Design review of a minibinder against a putative Fis-like DNA-binding protein

The target was a putative Fis-like DNA-binding protein from Gammaproteobacteria.

Target sequence: MDVPSFEQEQSGEPASSGNLASGCVLAESVRNALDQYFETLDGQSSHDLYALVMNEVERPLLACVLERCNGNQSRAAALLGLNRATLRKKLRAHGLISENGHGNGNGAQR

The binder was a 90-residue helical miniprotein that began as: SKKELEKIQKEMLRLTKEILEKLLNPSKRATEEEYLKMAEKLIKLAKKGGFKLLENIFKKAKEVIKKGDYFLLYAYALKAYQIEEEIFNQ

Modelled complex:
């Protein structure tokens, strides 16, 4: 009646990957980006990492959803669970629409 | 020239800090073209000042800008800035 060592697999299970369902493509992508980030820093201090990560994730999230909605900001806001004003602010901040709002540089549109 | 070296060092610190600030604040965002211009200037300044390690870091920063990897760009810029602070302000 042999009780196997409970610790024999810990070196193969990174804590953050195991906690985030490591089979998830999104979780693995974040993990890989952070691994590369910290490897590049090589032990130096990191500042404002939360904001940095969220900004880089947010840009493609907004761009992809807006594209799927054919530029319809109201529909994109509904999909994202954001109010429209919040979405527009984020889109401008990321350069995904012009300062005139709805990306309508093609005519007299708003 | 020591005066010229001090000018190079101060400009390198200013530009590297500018990259970091722009990357953290979406409202101050830069285009790929703008980041490339700043990286090219930093490479030239590093060469002129004889800062080979920093030159190599900024060359890698330029490569990741071309790939659109602004997350990794922040890592390279932060590494460079801390090295600059360590060696320029001694």
């Amino acid at each position: 009646m042999d009780v196997p060592s409970f610790e024999q697999e810990q070196s193969g299970e990174p804590a953050s990957s195991g906690n985030l369902a490591s089979g998830c493509v999104l979780a693995e992508s974040v993990r890989n980006a952070l691994d590369q980030y910290f490897e590049t820093l090589d032990g130096q201090s990191s500042h404002d990492l939360y904001a940095l990560v969220m900004n880089e994730v947010e840009r493609p999230l907004l761009a992809c959803v807006l594209e799927r909605c054919n530029g319809n900001q109201s529909r994109a806001a509904a999909l994202l669970g954001l109010n429209r004003a919040t979405l527009r602010k984020k889109l401008r901040a990321h350069g995904l629409i012009s300062e005139n709002g709805h990306g309508n540089g093609n005519g007299a549109q708003r | 020239s020591k005066k010229e070296l001090e000018k190079i060092q101060k400009e390198m610190l200013r530009l590297t800090k500018e990259i970091l600030e722009k990357l953290l604040n979406p409202s101050k965002r830069a285009t790929e073209e703008e980041y490339l211009k700043m990286a090219e200037k930093l490479i030239k300044l590093a060469k002129k000042g004889g800062f080979k390690l920093l030159e190599n870091i900024f060359k890698k920063a330029k490569e990741v800008i071309k790939k659109g990897d602004y997350f990794l760009l922040y890592a390279y810029a932060l590494k460079a800035y801390q090295i600059e602070e360590e060696i320029f302000n001694q």

The site on the target combined a largely hydrophobic helical surface (Ala33, Leu34, Tyr37, Thr40, Leu41, Leu49, Leu52 and Val53) with a polar loop running from Asp42 to Asp48. It also took in Asn55, Glu56, Arg59 and a helix end around His94. Every structure and effect on binding described here was computed, and none was measured in a laboratory.

In the starting model, the binder laid its fourth helix across the site, making contacts from Phe71 to Gln82. The end of its first helix and the following loop formed a second patch. Each step was made on the best design so far, called the current lead, and judged against it.

With Arg29Asn, Tyr70Phe, Phe71Leu and Leu78Ile in place, the first variant was predicted to engage the target less well than the starting design. Binder Phe71 had nestled among target Ala33, Leu34, Tyr37, Leu49, Leu52, Val53 and Glu56, and a smaller leucine may have underfilled that space. However, Arg29 had also rested on target His94 and Gly95, Leu78 had met Leu41 and Ser46, and Tyr70 had grazed Glu56 and Arg59. The variant could not be placed reliably, and no single substitution could be blamed.

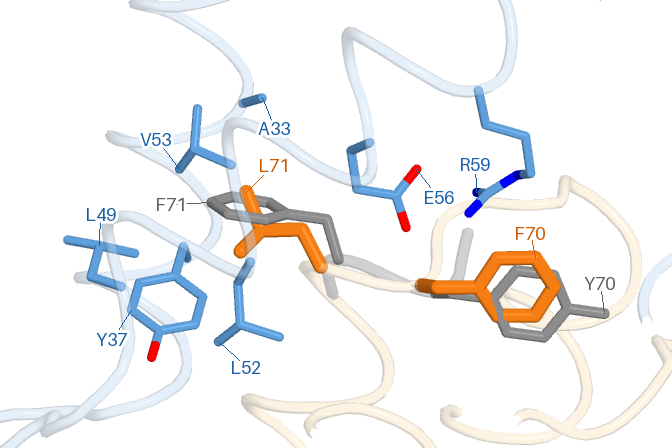
Phe71Leu and Tyr70Phe near target Tyr37, Leu52, Glu56 and Arg59, with old side chains in gray, new ones in orange and target residues in blue. Each close-up shows one of several predicted models, with close polar atoms joined by dashes; the text goes by what most predictions agree on, which may be fewer bonds.

If I had to sum up the prediction for Arg29Val with Ala75Arg, it would be much worse. Binder Ala75, on the fourth helix, had set its methyl group against target Tyr37 and Thr40. A long, charged arginine probably did not fit there, although the binding mode was uncertain and losing the loop arginine may have contributed.

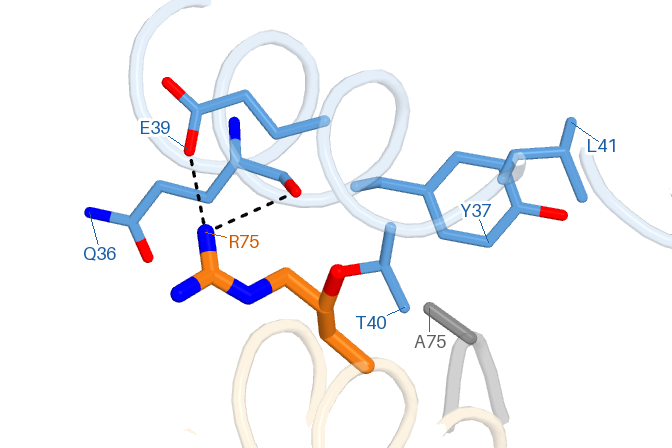
Ala75Arg beside target Tyr37, Thr40 and Leu41.

The next step paired Ala75Tyr with Tyr76Leu, and modelled binding worsened sharply. Both original residues had leaned on target Thr40. No dependable complex emerged, but a plausible reading was that a ring at position 75 crowded the target helix while leucine at 76 offered it less surface.

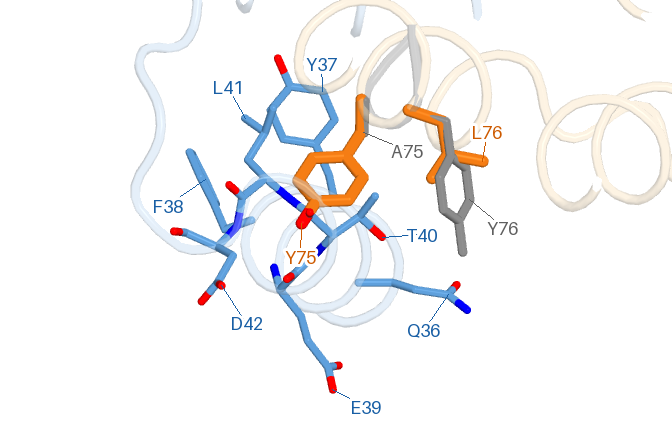
Ala75Tyr and Tyr76Leu laid onto the earlier design's pose, near target Tyr37, Thr40 and Leu41.

The change to Leu24Ile, Pro26Leu, Phe71Tyr and Leu72Tyr left the binder's predicted hold far looser. Binder Leu24 had lain against target Asp48 and Leu52, Pro26 against Asn55, Ala93 and His94, and Leu72 against Gln36 and Thr40. Tyrosine at 71 would have brought a hydroxyl into mostly nonpolar surroundings, which is costly without a hydrogen-bond partner. With both patches altered and no trustworthy placement, that was only one candidate cause.

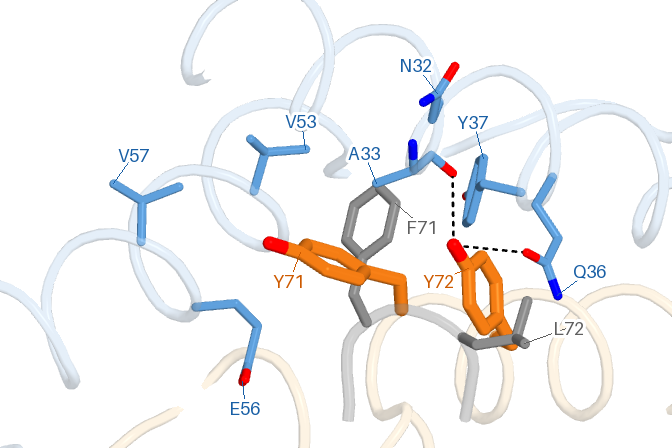
Phe71Tyr and Leu72Tyr with target Ala33, Gln36, Tyr37, Val53 and Glu56.

The lone Lys79Gln substitution seemed to hurt predicted binding. Binder Lys79, on the fourth helix, had donated a hydrogen bond to the backbone of target Thr40. Glutamine can also donate, but it is shorter and uncharged, so reach or charge probably mattered. Its own contacts could not be established.

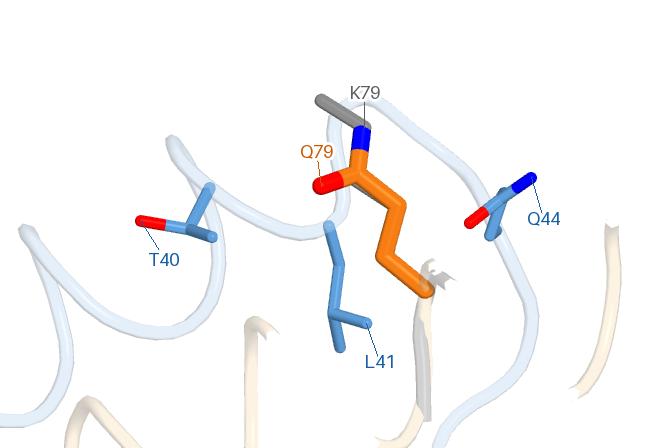
Lys79Gln near target Thr40, Leu41 and Gln44.

Relative to the current lead, still the starting design, Leu24Met with Ala75Trp made the computed interaction much weaker. Methionine kept position 24 hydrophobic, whereas tryptophan put the largest side chain where a methyl had met target Tyr37 and Thr40. Crowding was the likelier explanation, though there was no reliable model to confirm it.

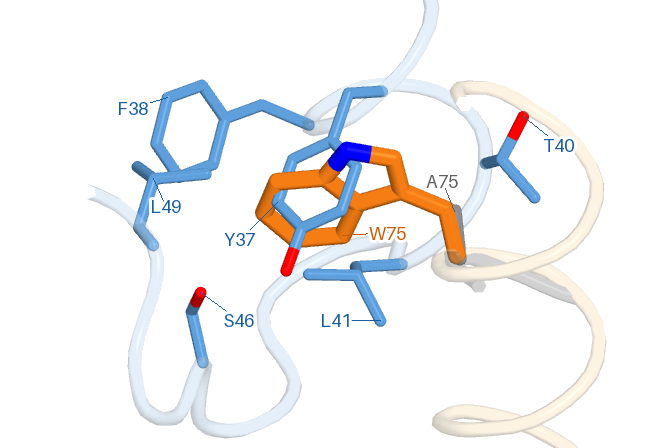
Ala75Trp overlaid on the earlier design's pose, among target Tyr37, Thr40, Leu41 and Leu49.

Carrying Leu24Gln, Tyr35Phe, Tyr74His and Ala75Gly, the binder was expected to engage the target about as well as the current lead, which was retained. Gln24 only brushed target Asp48, Leu52 and Asn55, and the backbone hydrogen bond from Leu24 to Asn55 was gone. Gly75 made only light contact where alanine had packed. Binder His74 kept the tyrosine's contacts with target Tyr37 and Leu52 and added a hydrogen bond to Tyr37, perhaps offsetting those losses. Position 35, on the second helix, had no lasting contact in either form.

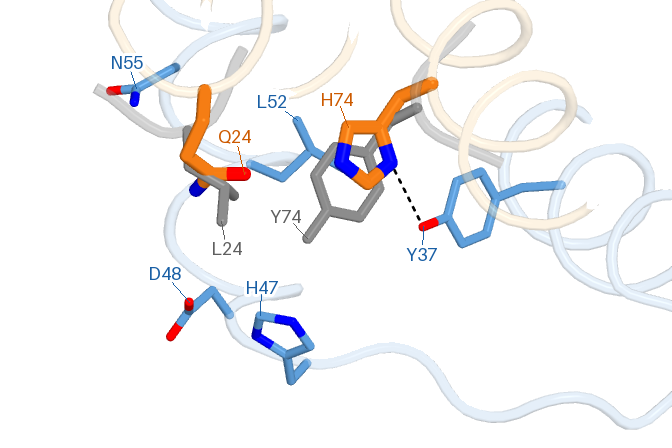
Tyr74His and Leu24Gln with target Tyr37, Asp48, Leu52 and Asn55.

In brief, the computed verdict on Leu24Gln with Ala75Asp was far worse. Gln24 had just been tolerated in other company, so suspicion fell on the aspartate. The variant had no well-defined placement, but burying a carboxylate against target Tyr37 and Thr40 would strip it of water without supplying a countercharge.

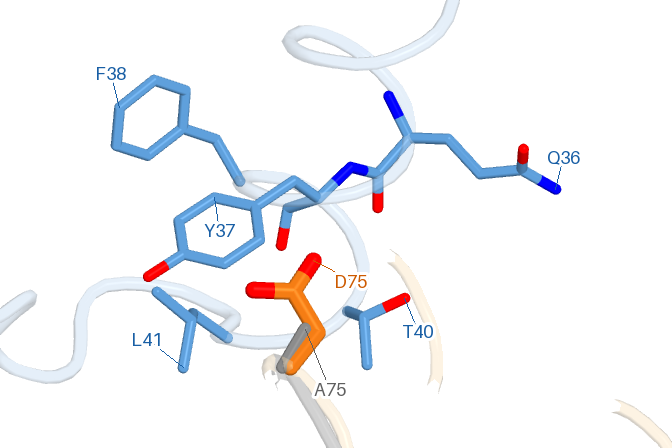
Ala75Asp laid onto the earlier design's pose, beside target Tyr37, Thr40 and Leu41.

For Arg29Gln alone, predicted binding held about level, and the substitution was not kept. The binder's loop arginine had rested on target His94 and Gly95, while glutamine merely grazed Arg59. The original contacts therefore appeared to contribute little, which suggested that the earlier losses involving position 29 owed more to the accompanying substitutions.

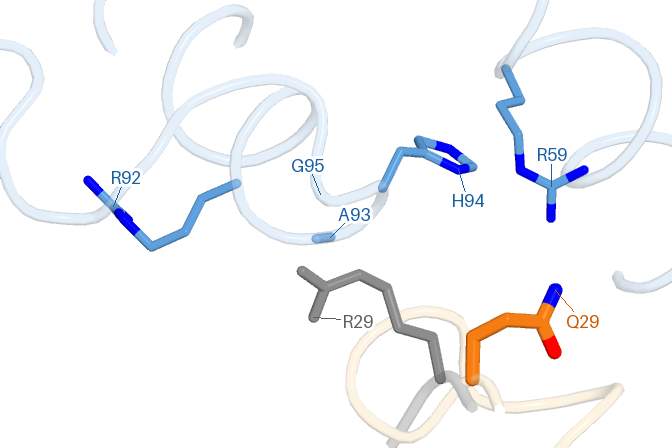
Arg29Gln near target Arg59, His94 and Gly95.

The next change was Gln82Asn, and its effect was a tighter modelled hold. Binder Gln82, on the fourth helix, had touched target Gln44 and hydrogen-bonded to the backbone of Ser45. Asparagine kept the hydrogen bond but not, in this model, the Gln44 contact. A shorter amide may make the same bond at a smaller cost in flexibility, though the contacts alone did not explain the gain. This variant became the current lead.

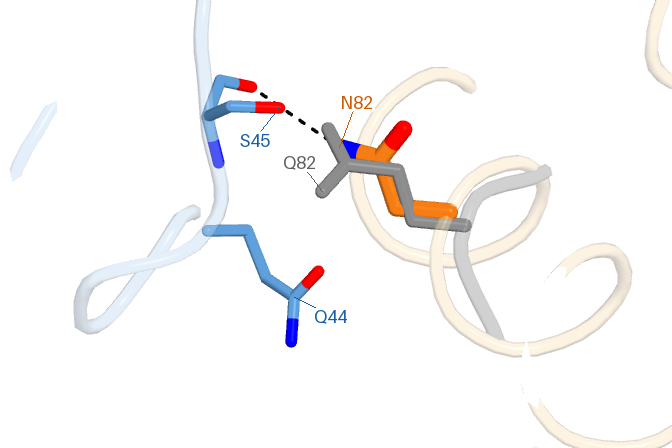
Gln82Asn with target Gln44 and Ser45.

Adding Leu72Ile and Leu78Met seemed to help predicted binding, and both were carried forward. Binder Leu72 by then touched only target Gln36, whereas isoleucine also reached Tyr37 and Thr40. Met78 exchanged leucine's contact with target Leu41 for one with His47 and stayed against Ser46.

Neighbouring binder residues adjusted too. Tyr74 gained a hydrogen bond to the backbone of target His47, and Lys79 traded its bond to Thr40 for a salt bridge with Asp42 and contact with Gln44. Flexible methionine may have let the helix settle against the target loop, but the two substitutions were never separated.

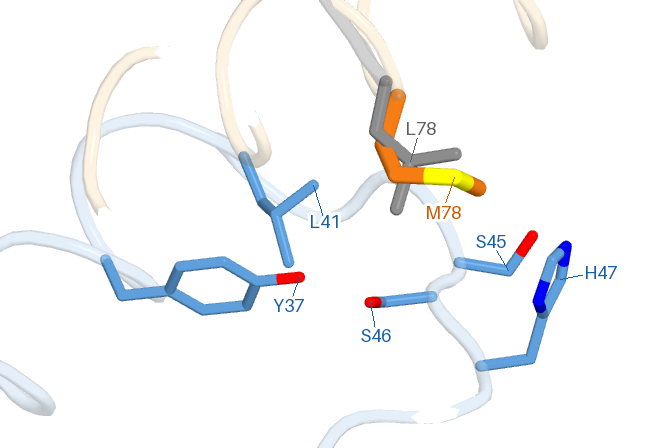
Leu78Met among target Leu41, Ser46 and His47.

Compared with this new lead, Pro26Ser made the predicted interaction neither stronger nor weaker, and it was not adopted at this step. The binder's loop proline had lain against target Asn55 and His94. Serine stayed on His94 and hydrogen-bonded to it and to Arg59, but lost the Asn55 contact. Exposed hydrogen bonds compete with water, so these may only have repaid the lost packing and rigidity.

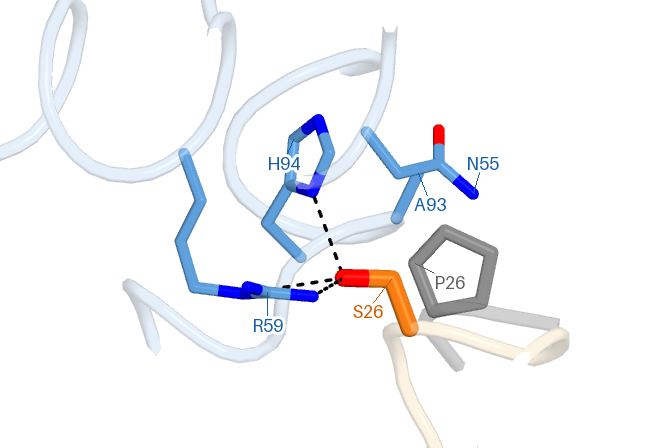
Pro26Ser near target Asn55, Arg59, Ala93 and His94.

With Asn56Glu in the binder's third helix, the target was modelled as engaged about as well as before, and the current lead stood. Neither side chain made steady contact with the target, so the added charge presumably had little to act on.

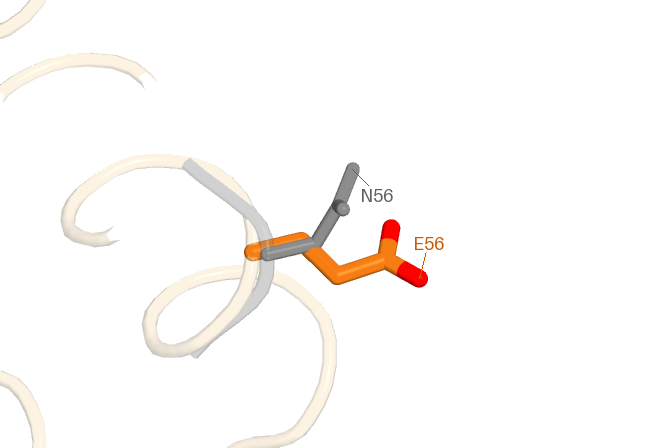
Binder Asn56Glu, with no target residue close enough to be drawn.

My summary of Ser27Gln, Phe71His, Tyr74Met and Ala75Phe would be much worse predicted binding. Histidine put a smaller, more polar ring in the hydrophobic seat of binder Phe71. Methionine removed the hydroxyl available to bond with the backbone of target His47, and phenylalanine again put bulk at position 75. Binder Ser27 had bonded to target Ala93 backbone to backbone, which glutamine could in principle preserve. The helix substitutions were thus the likelier causes, but no credible complex was available to check.

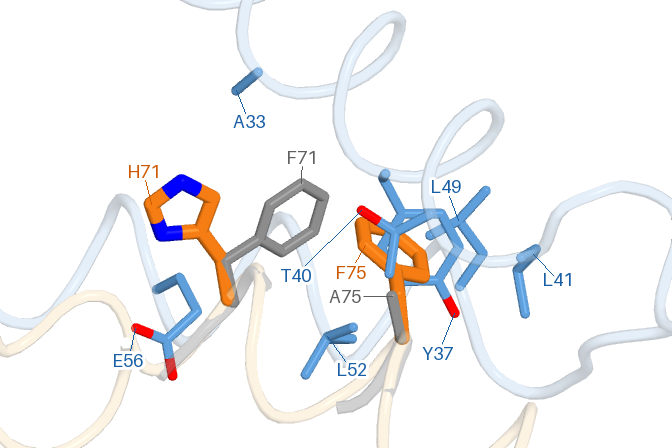
Phe71His and Ala75Phe overlaid on the earlier design's pose, with target Ala33, Tyr37, Thr40 and Leu52.

As for Arg29Lys, Tyr70Pro, Tyr74Lys and Ala75Ile, computed binding fell steeply. In the current lead, binder Arg29 had come to form a salt bridge with target Glu56, which Tyr70 only skimmed. Proline may have disturbed the local backbone, lysine replaced a ring lying on target Tyr37 and Leu52, and branched isoleucine probably crowded the alanine's space. These remained inferences, since the variant's position on the target was unresolved.

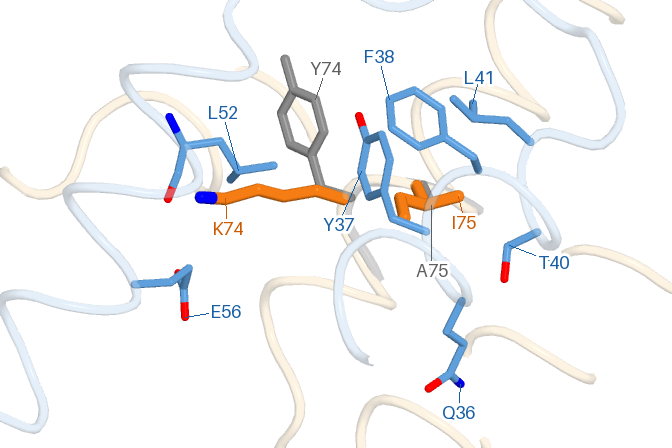
Tyr74Lys and Ala75Ile laid onto the earlier design's pose, near target Tyr37, Thr40 and Leu52.

The combination of Leu23Val, Pro26Ser, Ala30Gly and Tyr70Phe tightened the predicted hold and became the current lead. Binder Ser26 again hydrogen-bonded to target Arg59 and His94, this time while retaining proline's contacts with both Asn55 and His94. Val23, like the leucine before it, only grazed target Leu52. Position 30 stayed off the target, and Phe70 lost tyrosine's faint contact with Glu56. Because Pro26Ser alone had been neutral, the other substitutions may have helped the loop seat itself, but none could be credited individually.

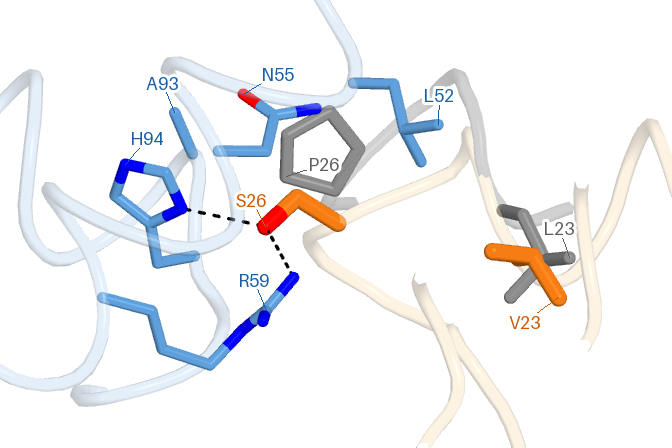
Pro26Ser and Leu23Val with target Leu52, Asn55, Arg59 and His94.

Together, Arg29Glu, Phe71Trp, Met78Ile and Lys79Pro seemed to hurt modelled binding badly and were dropped. Binder Trp71 still met target Ala33, Tyr37, Leu52 and Glu56 but no longer reached Leu34, Leu49 or Val53, suggesting that the larger ring sat less deeply. Glu29 lost the salt bridge to target Glu56. Pro79 touched target Leu41 and Gln44 but gave up the bridge to Asp42 and probably strained the helix.

Binder Ile78 kept methionine's partners, while Asn82 lost its contact with target Gln44 and its bond to the Ser45 backbone. Tyr74 shifted its hydrogen bond from target His47 to Asp48 and lay against both. The disruption could not be assigned to one substitution.

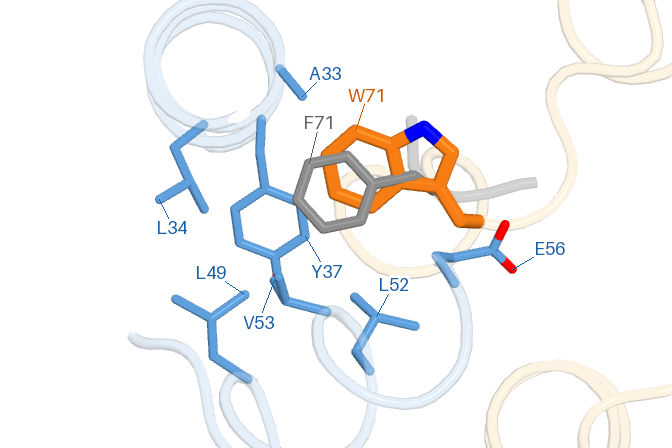
Phe71Trp among target Ala33, Leu34, Tyr37, Leu49, Leu52, Val53 and Glu56.

The best design overall carried Leu23Val, Pro26Ser, Ala30Gly, Tyr70Phe, Leu72Ile, Leu78Met and Gln82Asn. It was predicted to bind far better than the start, and its interface was modelled with confidence.

Final sequence: SKKELEKIQKEMLRLTKEILEKVLNSSKRGTEEEYLKMAEKLIKLAKKGGFKLLENIFKKAKEVIKKGDFFILYAYAMKAYNIEEEIFNQ

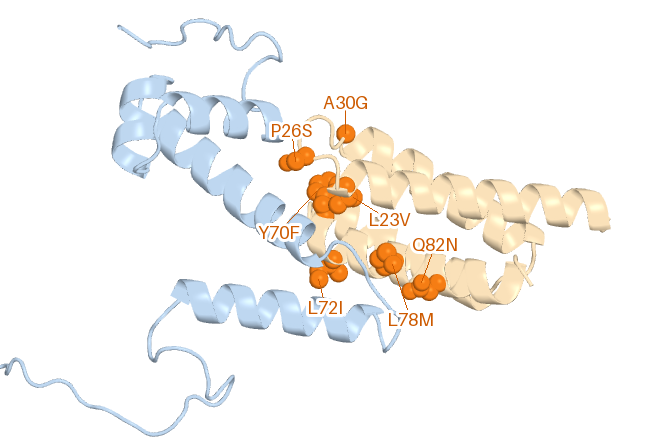
The whole final complex, with the target in pale blue, the binder in pale orange and side chains that differ from the start as orange spheres.

The predictions favored an interface carried by the binder's fourth helix, with phenylalanine at 71 in the target's hydrophobic patch and a very small side chain at 75 against target Tyr37 and Thr40. Alanine served there, and glycine was tolerated in one combination. Position 74 suited a ring able to hydrogen-bond, and isoleucine at 72 and methionine at 78 were favored as a pair. Along the target loop, the models preferred lysine at 79, facing Asp42, and asparagine at 82, facing Ser45. In the second patch, the best design kept Leu24 against target Asp48 and Leu52 and placed Ser26 by Arg59 and His94, although the serine improved the prediction only alongside other substitutions. Binder position 29 tolerated glutamine in the starting design, and binder position 56 tolerated glutamate later on.

The predictions disfavored every variant with a larger or charged residue at 75, every replacement tried for Phe71, and both replacements of Lys79. Of these, only Lys79Gln was tested alone, so the warnings for positions 71 and 75 rested on a consistent pattern across combined substitutions.